Side-chain preferences of a nanobody designed against an NfuA domain

A helical methionine, lying among leucines and prolines, marked the binding site on the target, the 4Fe-4S-binding domain of the Fe-S cluster biogenesis protein NfuA from Actinomycetes. All structures and binding effects described here were computed, and none was measured in a laboratory.

Target sequence: MTIDQAQLEQLKQTLQADDYRLDVDVQGDSADVAIVAGPDACEECLVPKPLMQSMLAPVLGVQPDSIRLTYPTDKA

Starting nanobody sequence: QVKLEESGGGLVQAGGSLRLSCAASGSTSNIMIMGWFRQAPGKEREFVADINLGKDYTYYADSVKGRFTIYRDNYKNTVYLQMNSLKPEDTAVYYCNAVLPSSFTPYWGQGTQVTVSS

In silico complex, binder last:
């Protein structure tokens, strides 16, 4: 599986403009992804998780339902 | 920005088929994702399917896999949801959405009612 590094950087920059950090760990055909909100981020403004998975999947070279996605609004 | 217009909803008997359409207009050149959510009375809006317009990558909720197909028109910002083998539990208002790369806040349409009678 090949990560599209250029597209991944673009997604990171888009999130950073709204004060989010994107942490990605791809493991074979699955991935752990966390989105971390900075102090200026709107935690409740992110798209629903299925849309984020669909945006990330082709960039990470995995299927959307193989992404374990953590949002800032997830329960502690 | 972006205006989304759904069509194709209606009343259909169980086992039947419908095709929903969603046409995007306005500042549409950079739409990244188009897709569908649905909301039944008294329930939360739930994901149905989407398509990544750059790569034609598709994603479906488990409840509709094998029955619904999302696809796009190559020359228009229009996506379709082909719904086959419809069940009464598919009854809902179906909402089109669009996501742009400049903002992670989706645009929503007004919704189209789909009613599946038993």
């Amino acid at each position: 599986m090949t990560i599209d590094q250029a597209q991944l950087e673009q997604l990171k920059q888009t999130l950073q403009a709204d004060d989010y950090r994107l942490d990605v760990d791809v493991q074979g055909d699955s991935a752990d992804v966390a989105i971390v909100a900075g102090p200026d981020a709107c935690e409740e403004c992110l798209v629903p998780k299925p849309l984020m998975q669909s945006m990330l999947a082709p960039v990470l070279g995995v299927q959307p339902d193989s992404i374990r996605l953590t949002y800032p609004t997830d329960k502690a | 920005q972006v205006k989304l217009e759904e069509s194709g909803g209606g009343l259909v008997q169980a086992g039947g088929s419908l095709r929903l359409s969603c046409a995007a207009s306005g500042s549409t050149s950079n739409i990244m994702i188009m897709g569908w959510f649905r909301q039944a009375p008294g329930k939360e809006r739930e994901f149905v399917a989407d398509i990544n317009l750059g790569k034609d990558y598709t994603y479906y909720a488990d409840s509709v896999k094998g029955r619904f197909t999302i696809y796009r028109d190559n020359y228009k910002n229009t996506v379709y949801l082909q719904m086959n083998s419809l069940k009464p539990e598919d009854t809902a208002v179906y909402y089109c959405n669009a996501v742009l790369p400049s903002s992670f806040t989706p645009y929503w349409g007004q919704g189209t009612q789909v009613t599946v009678s038993s």

Nanobody residues are numbered sequentially. At the start, the binder's Met32, Ile33, Val99 and Phe104 surrounded the target's Met55, while CDR2 lay along the target's Pro50 to Asp65. Each mutant was made from, and compared with, the best design so far, called the template. Edited residues always belong to the binder.

The first mutant changed proline 106 to methionine in CDR3, where the proline rested on the target's Val47. It was predicted to bind more strongly and became the template. Met106 reached the target's Pro48 as well, suggesting that a longer, flexible side chain covered this nonpolar loop better.

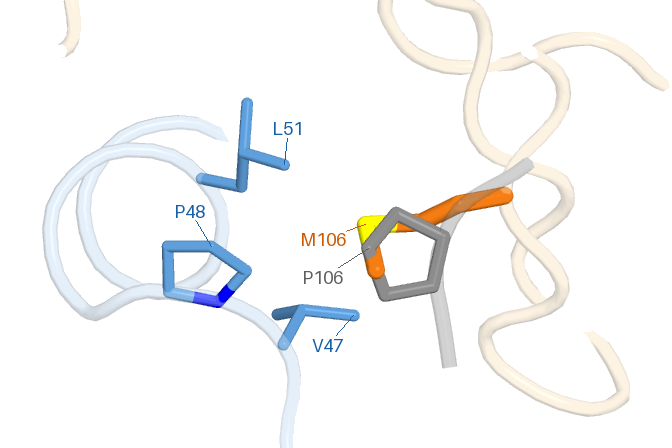
Proline 106 to methionine, with the old side chain in gray, the new one in orange and the target's Val47, Pro48 and Leu51 in blue. Only one of the repeated predictions is pictured each time, with dashes for its possible hydrogen bonds; the discussion ignores those that don't recur across predictions.

Next came three CDR2 edits: aspartate 50 to histidine, asparagine 52 to isoleucine and tyrosine 57 to arginine. Asp50 and Asn52 hydrogen-bonded to the target's Ser54, and Tyr57 covered its Ala57 and Pro58. Computed association was strongly disfavored, and the template was kept. No reliable binding geometry emerged, so no single edit could be blamed.

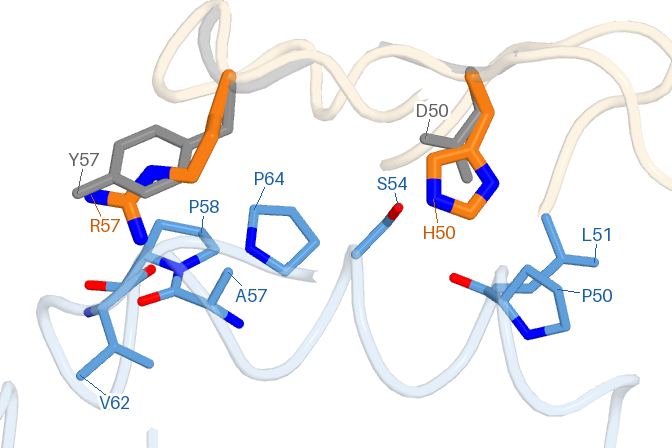
Tyrosine 57 to arginine and aspartate 50 to histidine, overlaid on the template's pose near the target's Ser54, Ala57 and Pro58.

Methionine 32 to leucine altered a CDR1 residue that no longer touched the target consistently. This mutant roughly matched the template in predicted binding and was not adopted. Leu32 met the target's Met55, apparently to little benefit.

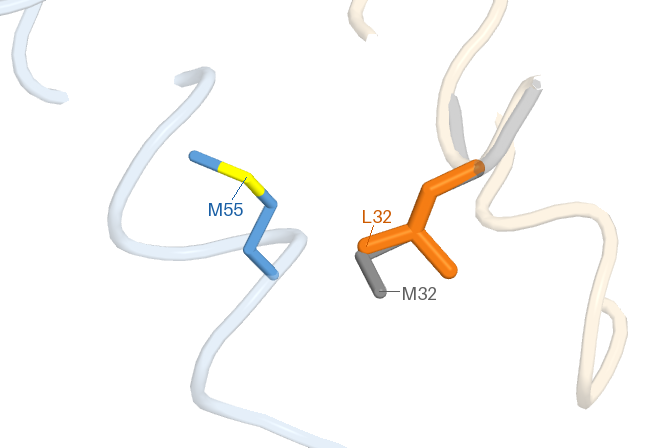
Methionine 32 to leucine beside the target's Met55.

Aspartate 50 to glycine removed the side chain that lay against the target's Leu51 and hydrogen-bonded to its Ser54. The glycine form was predicted to grip far less tightly and was discarded. It could not be placed with confidence, suggesting that the aspartate helped to position the binder.

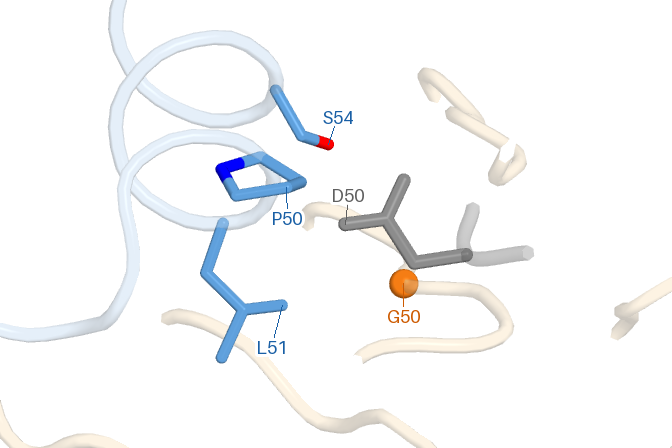
Aspartate 50 to glycine near the target's Pro50, Leu51 and Ser54.

Asparagine 97 to glycine was paired with phenylalanine 104 to histidine. Asn97 only grazed the target's Leu51, whereas Phe104 nestled among its Leu11, Thr14, Leu15, Met52 and Met55. Weaker binding was predicted, and the template stood. Gly97 made no lasting contact, and His104 left both methionines and hydrogen-bonded to the target's Asp18. A polar ring probably suited the hydrophobic pocket poorly, although neither edit was tested alone.

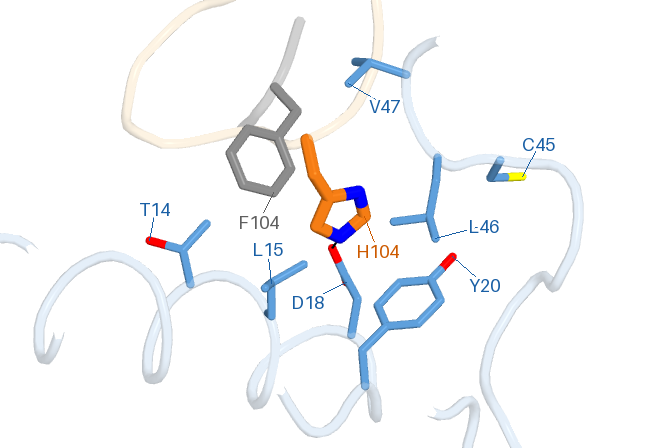
Phenylalanine 104 to histidine among the target's Leu15, Asp18, Tyr20 and Leu46.

Isoleucine 33 to tyrosine and tyrosine 57 to glutamate replaced residues lying on the target's Ser54 and Met55, and on its Ala57 and Pro58, respectively. Modelled association was heavily disfavored, and both edits were dropped. No dependable complex formed; crowding at 33 or charge on a nonpolar patch at 57 may have been responsible.

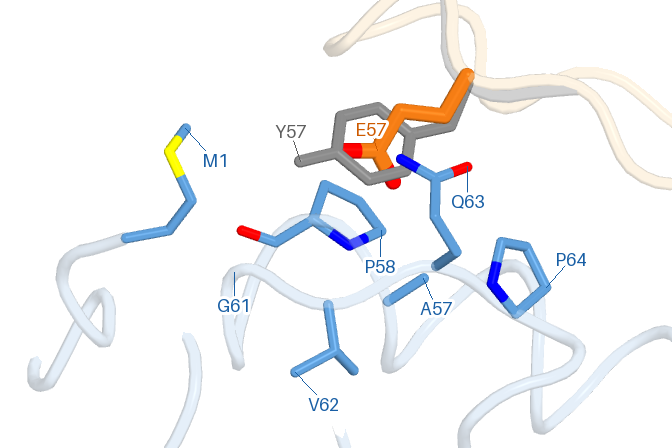
Tyrosine 57 to glutamate, overlaid on the template's pose near the target's Ala57, Pro58 and Pro64.

Another mutant combined threonine 58 to glycine, proline 101 to valine and serine 103 to glycine. Thr58 brushed the target's Pro64, and the other two its Thr14. The set underperformed the template in the predictions and was not kept. None of the replacements engaged the target steadily, and added loop flexibility may have been costly.

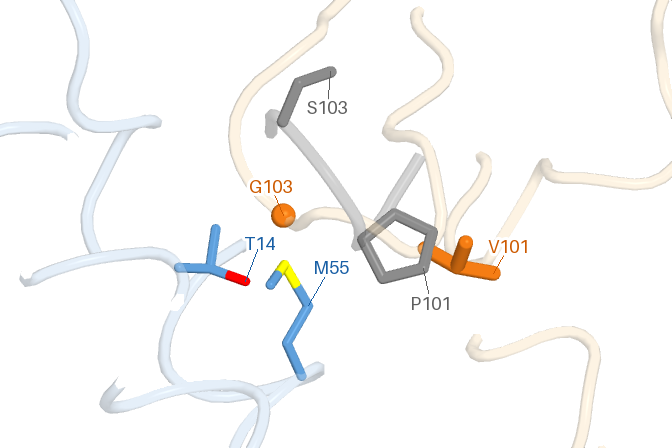
Proline 101 to valine and serine 103 to glycine near the target's Thr14 and Met55.

Methionine 32 to leucine returned with aspartate 50 to asparagine and tyrosine 59 to lysine. Met32 was disengaged, Asp50 bonded to the target's Ser54, and Tyr59 spanned its Pro50, Gln53, Pro64 and Asp65. This form was expected to hold the target less tightly and was set aside. Asn50 kept the Ser54 bond and Lys59 formed a salt bridge with Asp65, so any cost may have come from losing the carboxylate or the ring.

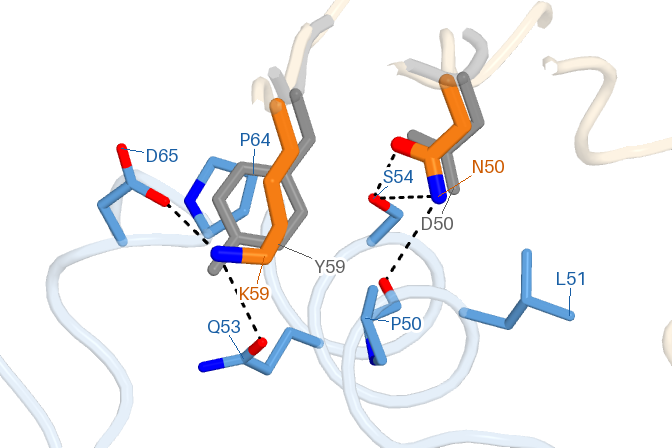
Tyrosine 59 to lysine and aspartate 50 to asparagine near the target's Pro50, Ser54 and Asp65.

Isoleucine 33 to proline was combined with glycine 54 to arginine. Ile33 touched the target's Ser54 and Met55, while Gly54 had no regular partner. Stronger binding was predicted, and this mutant became the template. Pro33 added contact with the target's Leu51, and Arg54 formed a salt bridge with its Asp4. Either could have supplied the gain.

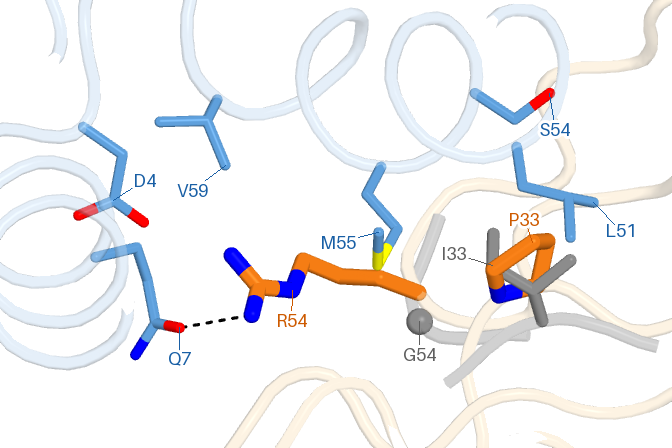
Isoleucine 33 to proline and glycine 54 to arginine with the target's Asp4, Leu51, Ser54 and Met55.

Proline 33 to leucine and lysine 55 to tyrosine followed. Pro33 lay on the target's Leu51, Ser54 and Met55, and Lys55 on its Pro58. Predicted association was on par with the template, which was retained. Leu33 kept the same partners, while Tyr55 added the target's Val59 and a hydrogen bond to its Asp4. The binder's Val99 lost its contacts, perhaps offsetting these gains.

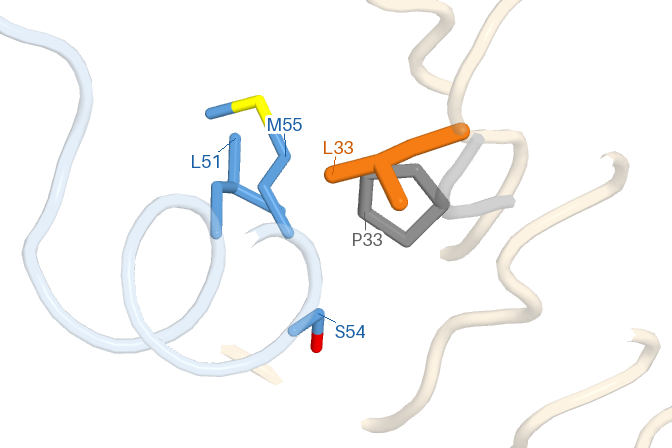
Proline 33 to leucine against the target's Leu51, Ser54 and Met55.

Lysine 55 to tyrosine was then made alone, again replacing the residue on the target's Pro58. It fell short of the template in computed binding and was not adopted. Tyr55 still bonded to Asp4, but the binder's Pro33 lost the target's Leu51 and Ser54, and Asn52 lost its bond to the Ser54 backbone. The tyrosine thus seemed more compatible with leucine at 33 than with proline.

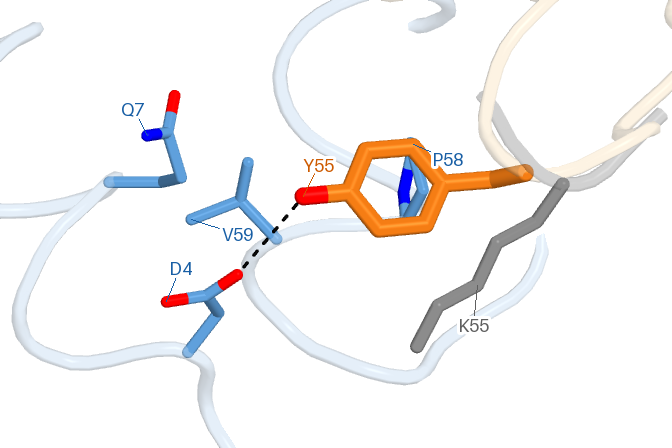
Lysine 55 to tyrosine near the target's Asp4, Pro58 and Val59.

Asparagine 30 to aspartate and methionine 34 to arginine, both at positions without stable target contact, were joined to lysine 55 to tyrosine over the target's Pro58. A looser grip was predicted, and the template remained. Arg34 reached the target's Leu51 and Met55, while Pro33 lost all its contacts. The tyrosine's pairing with Pro33 may again have accounted for the decline.

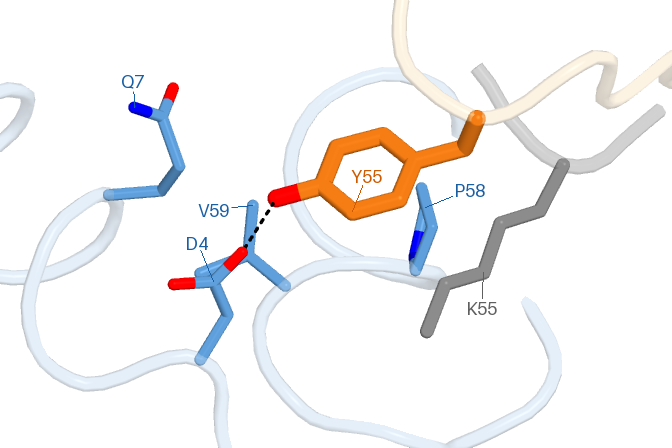
Lysine 55 to tyrosine in the triple mutant, with the target's Asp4, Gln7, Pro58 and Val59.

Aspartate 50 to tryptophan and tyrosine 59 to serine replaced the hydrogen-bond partners of the target's Ser54 and Gln53, respectively. Much weaker binding was predicted, and neither was kept. The model found no convincing arrangement, plausibly because one edit added bulk at a polar contact and the other removed a broad packing surface.

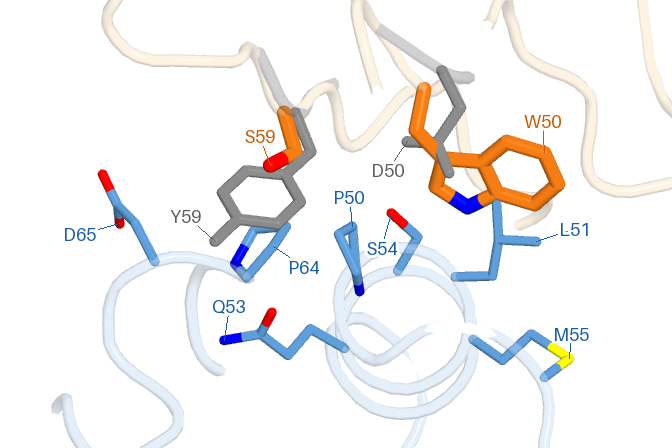
Tyrosine 59 to serine and aspartate 50 to tryptophan, overlaid on the template's pose near the target's Pro50, Gln53 and Ser54.

Aspartate 50 to glutamine came with valine 99 to tyrosine and serine 103 to lysine. The original residues touched the target's Ser54, its Leu51 and Met55, and, lightly, its Thr14. Computed association was strongly disfavored, leaving the template unchanged. The placement was uncertain, and the loss of Asp50 could not be separated from the added bulk in CDR3.

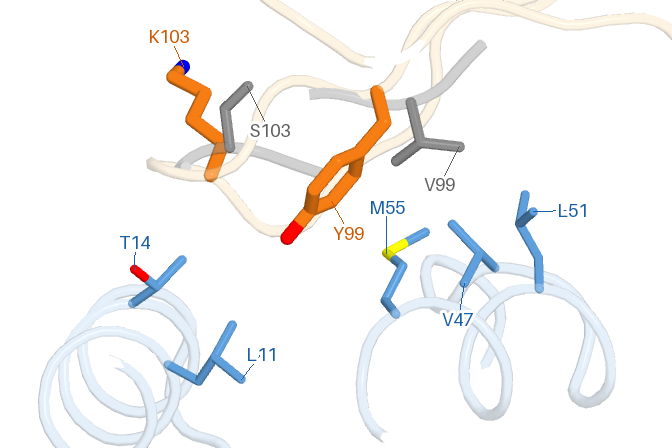
Valine 99 to tyrosine and serine 103 to lysine near the target's Thr14, Leu51 and Met55.

Proline 33 to leucine and lysine 55 to tyrosine were revisited with tyrosine 57 to phenylalanine. Pro33 and Lys55 sat as before, and Tyr57 covered the target's Ala57 and Pro58. The set outperformed the template in predicted binding and replaced it. Phe57 also reached the target's Pro64. Since the other two edits together had been about neutral, removing the hydroxyl probably made the difference, letting the ring settle on a nonpolar surface.

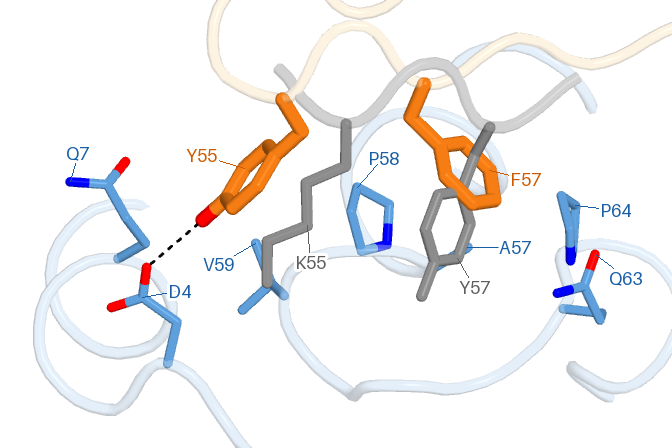
Tyrosine 57 to phenylalanine and lysine 55 to tyrosine with the target's Asp4, Pro58, Val59 and Pro64.

Phenylalanine 57 to histidine and tyrosine 59 to leucine altered the rings that shared the target's Pro64, with Tyr59 also bonded to its Asp65. This form was predicted to bind far less tightly and was rejected. His57 retained only Pro58, Leu59 lost the hydrogen bond, and the binder's Tyr55 let go of Asp4 and Val59, suggesting that CDR2 had loosened.

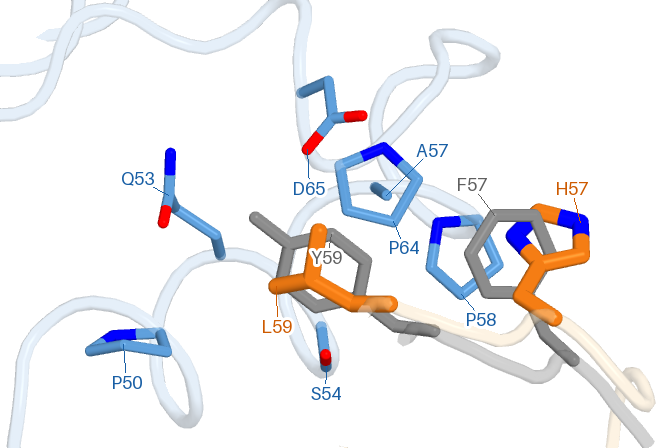
Tyrosine 59 to leucine and phenylalanine 57 to histidine near the target's Pro50, Pro58, Pro64 and Asp65.

The best design carried Leu33, Arg54, Tyr55, Phe57 and Met106. Its interface was modelled confidently, and its predicted binding far exceeded that of the start. Arg54 now lay against the target's Gln7, without its earlier salt bridge.

Final nanobody sequence: QVKLEESGGGLVQAGGSLRLSCAASGSTSNIMLMGWFRQAPGKEREFVADINLRYDFTYYADSVKGRFTIYRDNYKNTVYLQMNSLKPEDTAVYYCNAVLPSSFTMYWGQGTQVTVSS

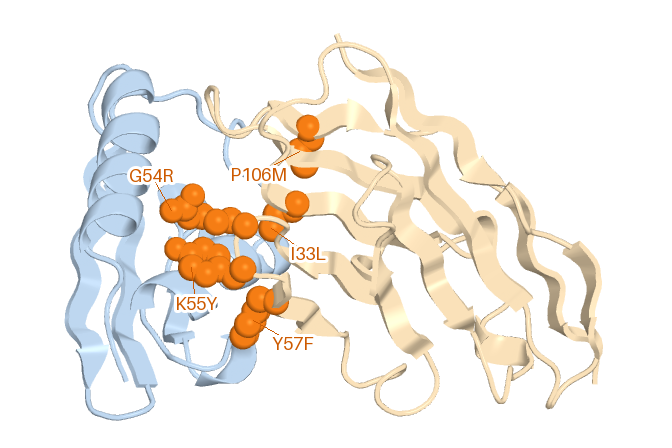
The final complex, with the target in pale blue, the binder in pale orange and side chains differing from the start as orange spheres.

Overall, the predictions favored nonpolar cover around a small polar anchor. On the binder, that meant phenylalanine at 104 in the pocket beside the target's Met55, methionine at 106 over Val47 and Pro48, and an aliphatic residue at 33 against Leu51 and Met55. Aspartate at 50, bonded to the target's Ser54, appeared essential, as every replacement fared worse, though only glycine was tested alone. The target's proline-rich flank favored phenylalanine at 57 and tyrosine at 59, with tyrosine at 55 accepted alongside Leu33. The predictions argued against replacing Asp50, pairing Tyr55 with Pro33 and, on the evidence of combined edits, putting histidine at 104, placing charged or more polar side chains at 57, or removing the ring at 59.